# Binder variants against a Roadblock/LAMTOR2 domain-containing protein

Target, a Roadblock/LAMTOR2 domain-containing protein from Myxococcota: MALSAAADGSELDVVLIADDYGMLVASSCTDLDLEMLAAITPIVSRGRAKATIKRNGEHRDLSVKSIKVLGETLHIAALGGQPSTRALGVMRSVTAARRILG

Starting minibinder: GPAAQARMKKLIKEMAKLIKQFEAIVKDPGAKKEKKALKKKINAIAKELVAIYAREKNGLDYPFNQDPNWKDDERTLQDVKMILNVLLRQ

Predicted complex (target, then binder):
Amino acid sequence: MALSAAADGSELDVVLIADDYGMLVASSCTDLDLEMLAAITPIVSRGRAKATIKRNGEHRDLSVKSIKVLGETLHIAALGGQPSTRALGVMRSVTAARRILG
Amino acid sequence: GPAAQARMKKLIKEMAKLIKQFEAIVKDPGAKKEKKALKKKINAIAKELVAIYAREKNGLDYPFNQDPNWKDDERTLQDVKMILNVLLRQ
Repeated sequence: MALSAAADGSELDVVLIADDYGMLVASSCTDLDLEMLAAITPIVSRGRAKATIKRNGEHRDLSVKSIKVLGETLHIAALGGQPSTRALGVMRSVTAARRILG
Repeated sequence: GPAAQARMKKLIKEMAKLIKQFEAIVKDPGAKKEKKALKKKINAIAKELVAIYAREKNGLDYPFNQDPNWKDDERTLQDVKMILNVLLRQ
């Protein structure tokens, strides 16, 4: 729904929301198994890990932005697209996350 | 494949053993060297397991490396336990 619209509008492979424990909270529509991506998202957000994903011979970067909603830390992760387009997709996903969880 | 699944099974067992050892000393301020050594071993195994998982599940490569000098030991334990939990559910 809102996350799928953000992913499609920014040509991203997927957008997901994980809590600070690495549990998947929500995602755009995808055939990908997101459980491990969600588990590493808090680690990537702290700058302790790098995630570069190779898909169809192309490298796809994972970008993570952390926000607080009602005292909870959430991590929005976006995979693929161009760096600037991915940044826009992340910000649109922040807006969607605040609506879903607020 | 069968070889990757056999390798994963072996590494999951070893990772679980090391996490149990790390958890037993996680709150001990005097175990600094032992905790560092365990984190290094766990990080190496987790890196390989995450790579195998991503390849087997999604056809992707997740080259990821967790810093073995992670200063927050309880947070490190939480992170590696979550990775192990995902692996055990599969």

All structures and changes in binding described here were computed, not measured.

## D61Q and Y62I

The first design combined D61Q and Y62I in the binder's strand, where D61 grazed target T52, I53 and K54, and Y62 lay against target L37 and I53. The model suggested much looser binding than for the starting baseline. No reliable pose emerged, and neither replacement could be blamed alone.

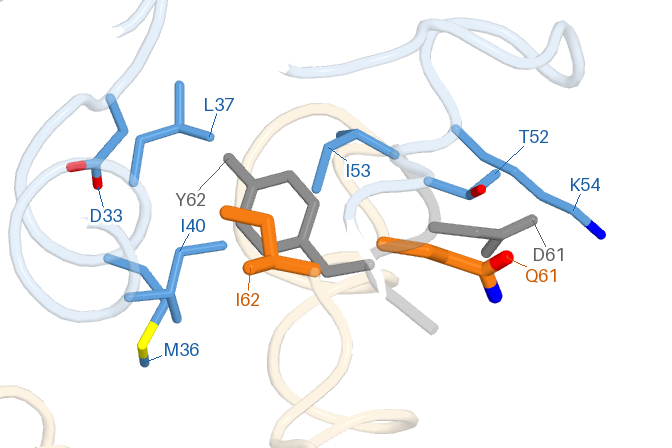
D61Q and Y62I near target L37, I53 and K54, with old side chains gray, new ones orange and target residues blue. In every panel, a dashed line is a polar contact in that particular model; the text follows the consensus of the predictions, so the two can differ.

## N58D

N58, in the binder's second helix, touched target L32 and D33 and hydrogen-bonded to the latter's backbone. N58D was predicted to be unfavorable. Aspartate kept those contacts, so the cost probably came from placing a negative charge beside target D33.

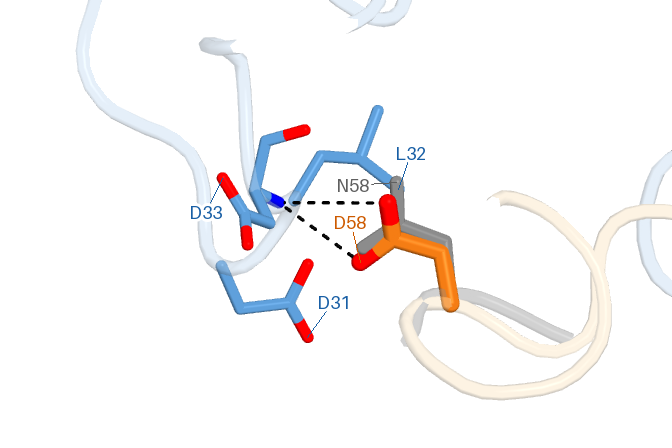
N58D near target D31, L32 and D33.

## W70D

W70D replaced a binder loop tryptophan that rested on target R46 and R48. In the model, binding appeared no better or worse. Aspartate formed a salt bridge with target R48, a gain perhaps offset by the cost of desolvating the charges. The baseline stood.

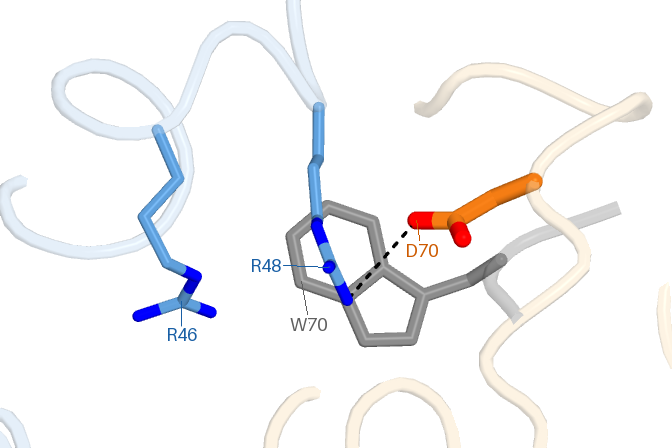
W70D beside target R46 and R48.

## Y53H

Y53, in the binder's second helix, hydrogen-bonded to target D33 and packed against both D33 and M36. The Y53H variant was predicted to associate far less readily than the baseline. It had no dependable pose; the shorter histidine may have been unable to serve both partners.

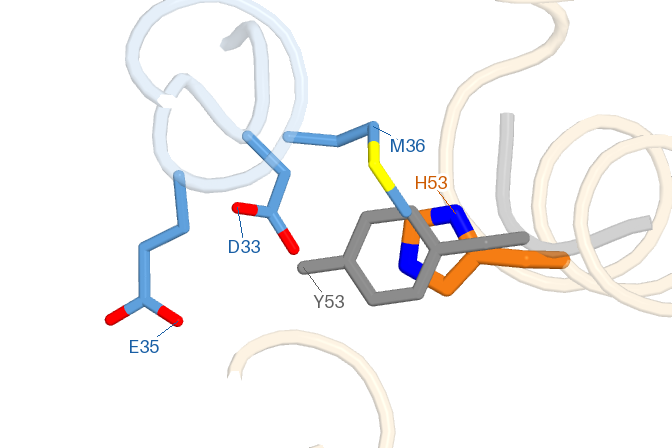
Y53H with target D33, E35 and M36.

## D61I and Q78I

D61I altered the binder's lightly engaged strand position, while Q78I replaced a third-helix glutamine that touched target Y21 and hydrogen-bonded to the backbone of target D20. With both replacements, expected affinity fell sharply. The binder could not be placed reliably. Losing the glutamine's hydrogen bond may have contributed, although the two effects were not separated.

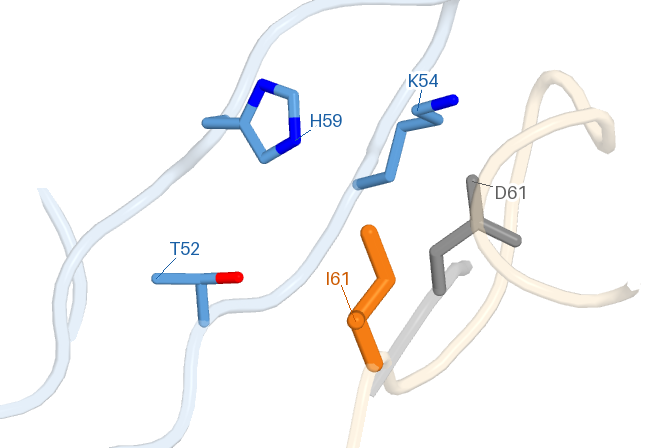
D61I near target T52, K54 and H59.

## V50Y

V50Y enlarged a residue of the binder's second helix that contacted target M36. The modeled complex suggested looser binding. Tyrosine still reached M36, but binder N58 lost its hold on target L32 and D33, as though the bulky ring had displaced the helix.

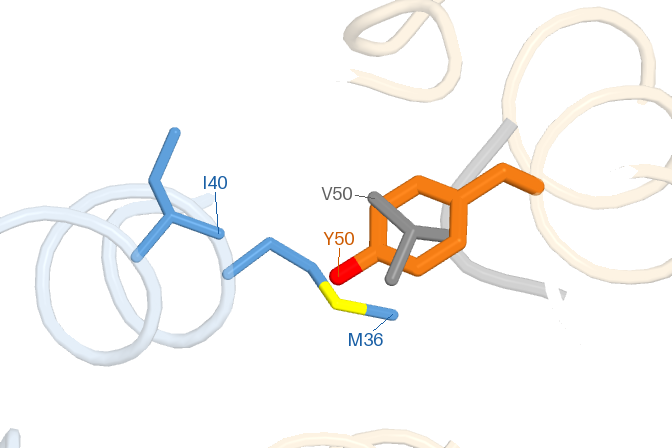
V50Y beside target M36 and I40.

## Y53F

Y53F removed the hydroxyl from the binder tyrosine that engaged target D33 and M36. The prediction was strongly unfavorable, and no trustworthy pose resulted. Since neither phenylalanine nor histidine substituted, the position probably needed a hydrogen-bond donor held at tyrosine's reach.

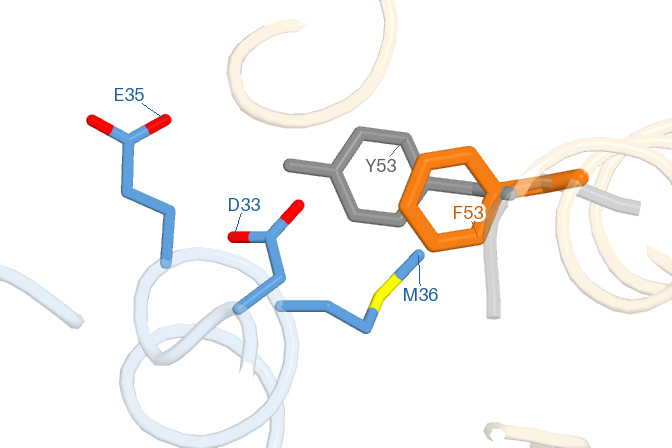
Y53F with target D33, E35 and M36.

## W70A

W70A cut the binder side chain lying on target R46 and R48 down to a methyl group. In the model, it appeared to improve binding, and this design became the baseline.

Alanine only brushed target R48, but binder P63 gained a backbone hydrogen bond with target T52, and the backbone of binder K71 bonded to R48. Salt bridges from binder R75 to target D20 and from binder D79 to target R46 were lost. A small, neutral residue may have let the strand and loop settle in a way that tryptophan and aspartate did not.

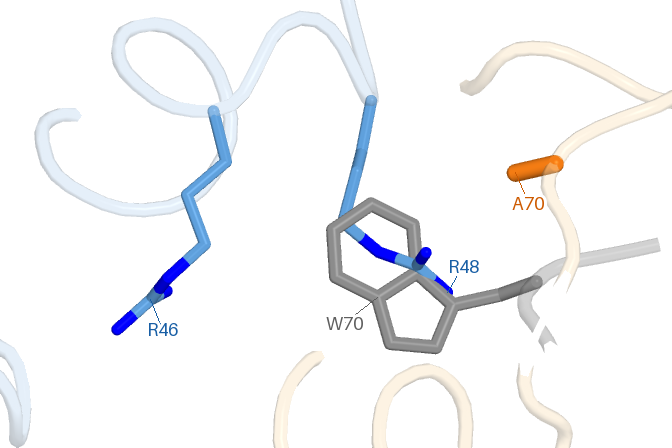
W70A beside target R46 and R48.

## K71Y and T76E

K71Y and T76E changed two binder residues that hydrogen-bonded to target R48, loop residue K71 through its backbone and T76 from the third helix. The variant was predicted to associate much less readily. E76 formed a salt bridge with R48, but Y71 made no lasting contact, and binder P63 lost its backbone bond to target T52. Together, the replacements may have undone the fit gained with alanine.

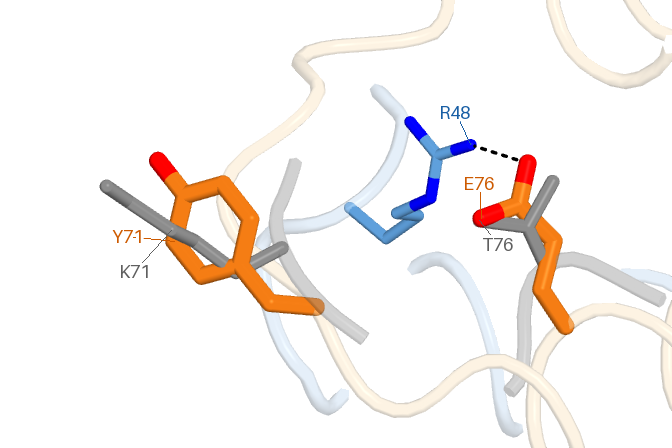
K71Y and T76E around target R48.

## D61G

In the current baseline, binder D61 paired backbone to backbone with target K54. With D61G, computed affinity dropped steeply. Glycine scarcely met K54, probably because its flexibility made the paired strand conformation harder to hold.

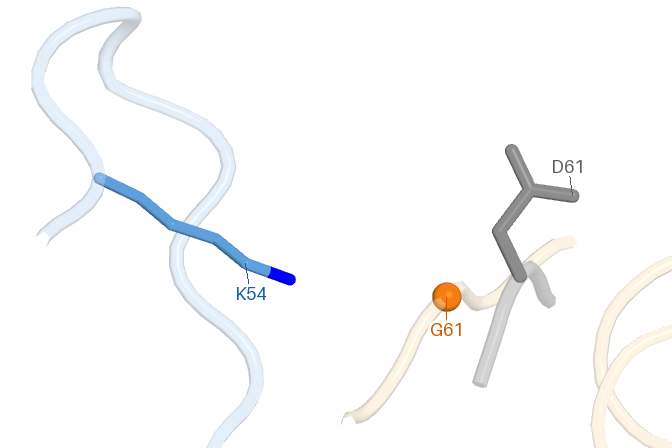
D61G beside target K54.

## F64I

F64 extended from the binder's strand onto target I40, I43 and A49. The modeled complex suggested that F64I loosened binding greatly. Isoleucine reached only I40, and the strand lost backbone bonds to target K50 and T52. The aromatic ring seemed to anchor the strand by covering this nonpolar patch.

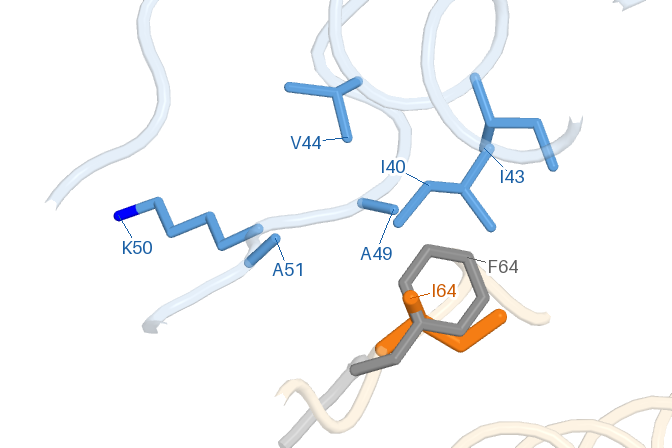
F64I among target I40, I43 and A49.

## Y62V and R75D

Y62V shortened a binder strand residue touching target L37, I40 and I53. R75D reversed a positive charge in the binder's third helix that lay against target R46 and R48. The pair was predicted to be favorable and joined W70A in the baseline.

V62 retained only the I53 contact, while D75 formed a salt bridge with target R48. Exchanging repulsion for attraction plausibly helped, as might valine's preference for strands, but neither replacement was tested alone.

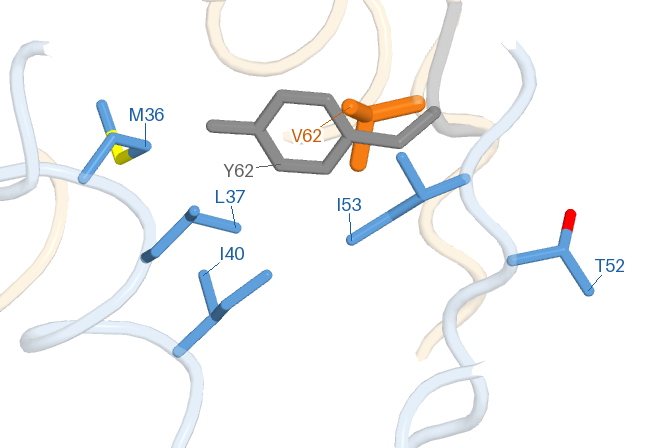
Y62V near target L37, I40 and I53.

## Y53E and D79S

Y53E replaced the binder tyrosine at target D33 and M36, and D79S replaced a third-helix aspartate that touched target I43 and formed a salt bridge with target R48. In the model, the pair left the binder much worse at binding. E53 kept the M36 contact but brought like charge near D33; S79 kept I43 but lost the salt bridge. Either electrostatic change could have contributed.

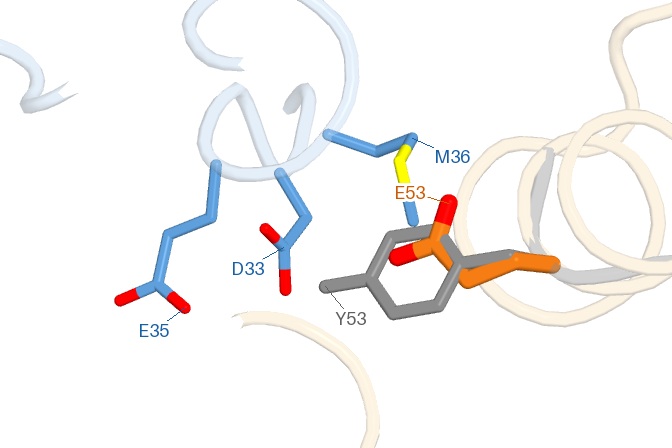
Y53E with target D33, E35 and M36.

## L60F

Binder loop residue L60 lay against target I53 and R55. The L60F variant was predicted to associate about as readily as the baseline and was not retained. Phenylalanine additionally reached target L32 and L79, but the wider contact brought no evident benefit.

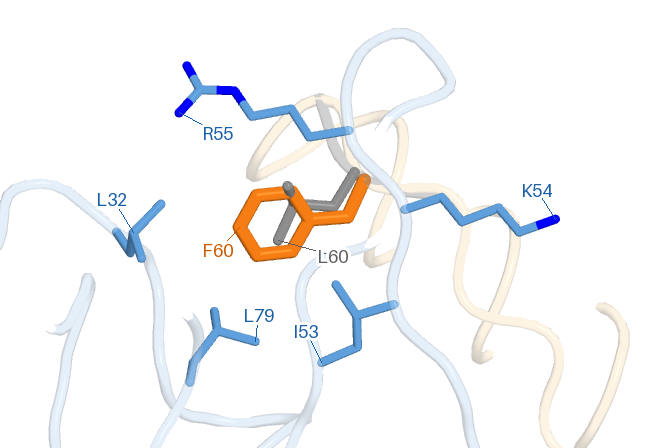
L60F among target L32, I53, R55 and L79.

## I83P

I83, in the binder's third helix, contacted target M36, I40 and I43. With I83P, expected affinity fell sharply, and the model found no convincing pose. Proline lacks a backbone amide hydrogen and probably disrupted the helix while also sacrificing nonpolar contact.

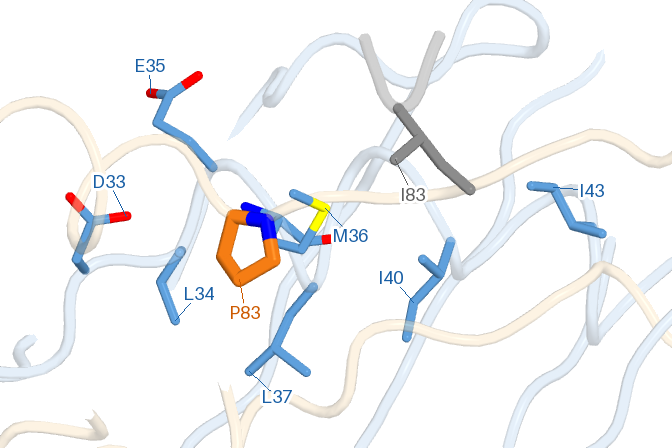
I83P, laid onto the earlier design's pose, near target M36, I40 and I43.

## F64Y

F64Y added a hydroxyl to the binder ring covering target I40, I43 and A49. The modeled complex suggested essentially unchanged binding, and the baseline kept phenylalanine. Tyrosine lost I43 but held I40 and A49, apparently enough to preserve the anchor.

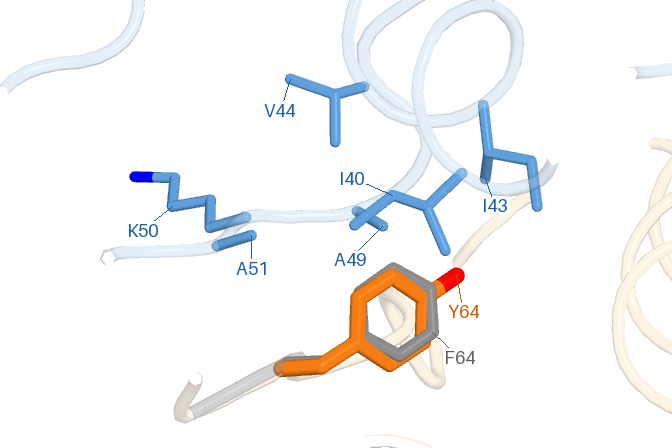
F64Y among target I40, I43 and A49.

## P63T

P63, in the binder's strand, packed against target T52 and shared a backbone hydrogen bond with it. P63T was computed to be favorable and entered the baseline. Threonine kept the bond without the packing, so contacts did not explain the gain. Its β-branched side chain may simply have suited a strand better than proline's ring.

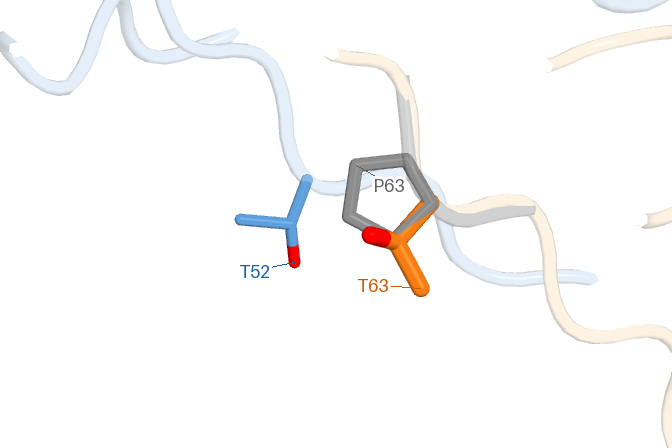
P63T beside target T52.

## K57N and F64W

K57N shortened a lysine in the binder's second helix that touched target D33, while F64W enlarged the ring on target I40, I43 and A49. In the model, binding appeared much worse. Both new residues kept those partners, but binder Q78 lost its bond to the target D20 backbone, and binder I83 lost target I40. Tryptophan may have crowded the third helix, though removing a positive charge near target D33 could also have mattered.

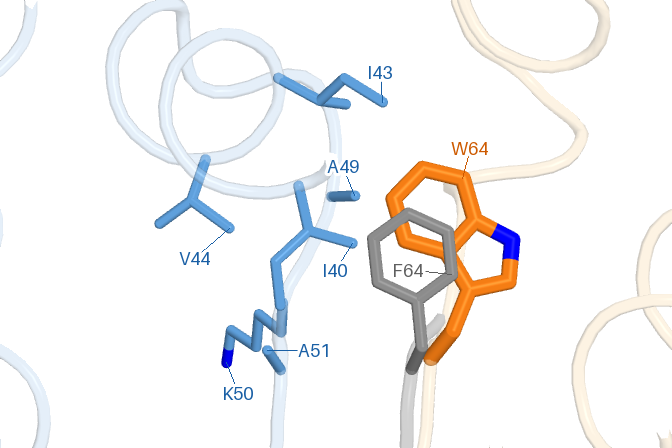
F64W among target I40, I43 and A49.

## The design carrying Y62V, P63T, W70A and R75D

The best design overall carried these four replacements and was predicted to bind far better than the starting minibinder.

Final sequence: GPAAQARMKKLIKEMAKLIKQFEAIVKDPGAKKEKKALKKKINAIAKELVAIYAREKNGLDVTFNQDPNAKDDEDTLQDVKMILNVLLRQ

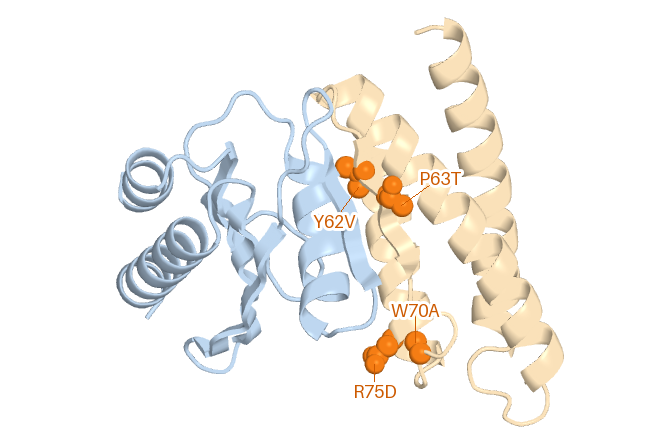
The final complex, with the target pale blue, the binder pale orange and side chains that differ from the start as orange spheres.

## What the predictions favored

The predictions favored nonpolar coverage of the target's helical M36, I40 and I43: phenylalanine or tyrosine at binder position 64, isoleucine at 83 and a compact valine at 50, with M82, V86 and L87 alongside. Beside this patch, binder position 53 needed tyrosine, whose hydroxyl reached target D33.

They also favored a binder strand paired through positions 61, 63 and 65 with the backbones of target K54, T52 and K50, with threonine preferred to proline at 63. Near target R48, the preferred binder had alanine at 70 and aspartates at 75 and 79, although D75 was assessed only together with V62.

The changes to avoid in the binder, on these predictions, were added negative charge near target D33, glycine at 61, proline at 83, a bulky ring at 50 and loss of the aromatic ring at 64.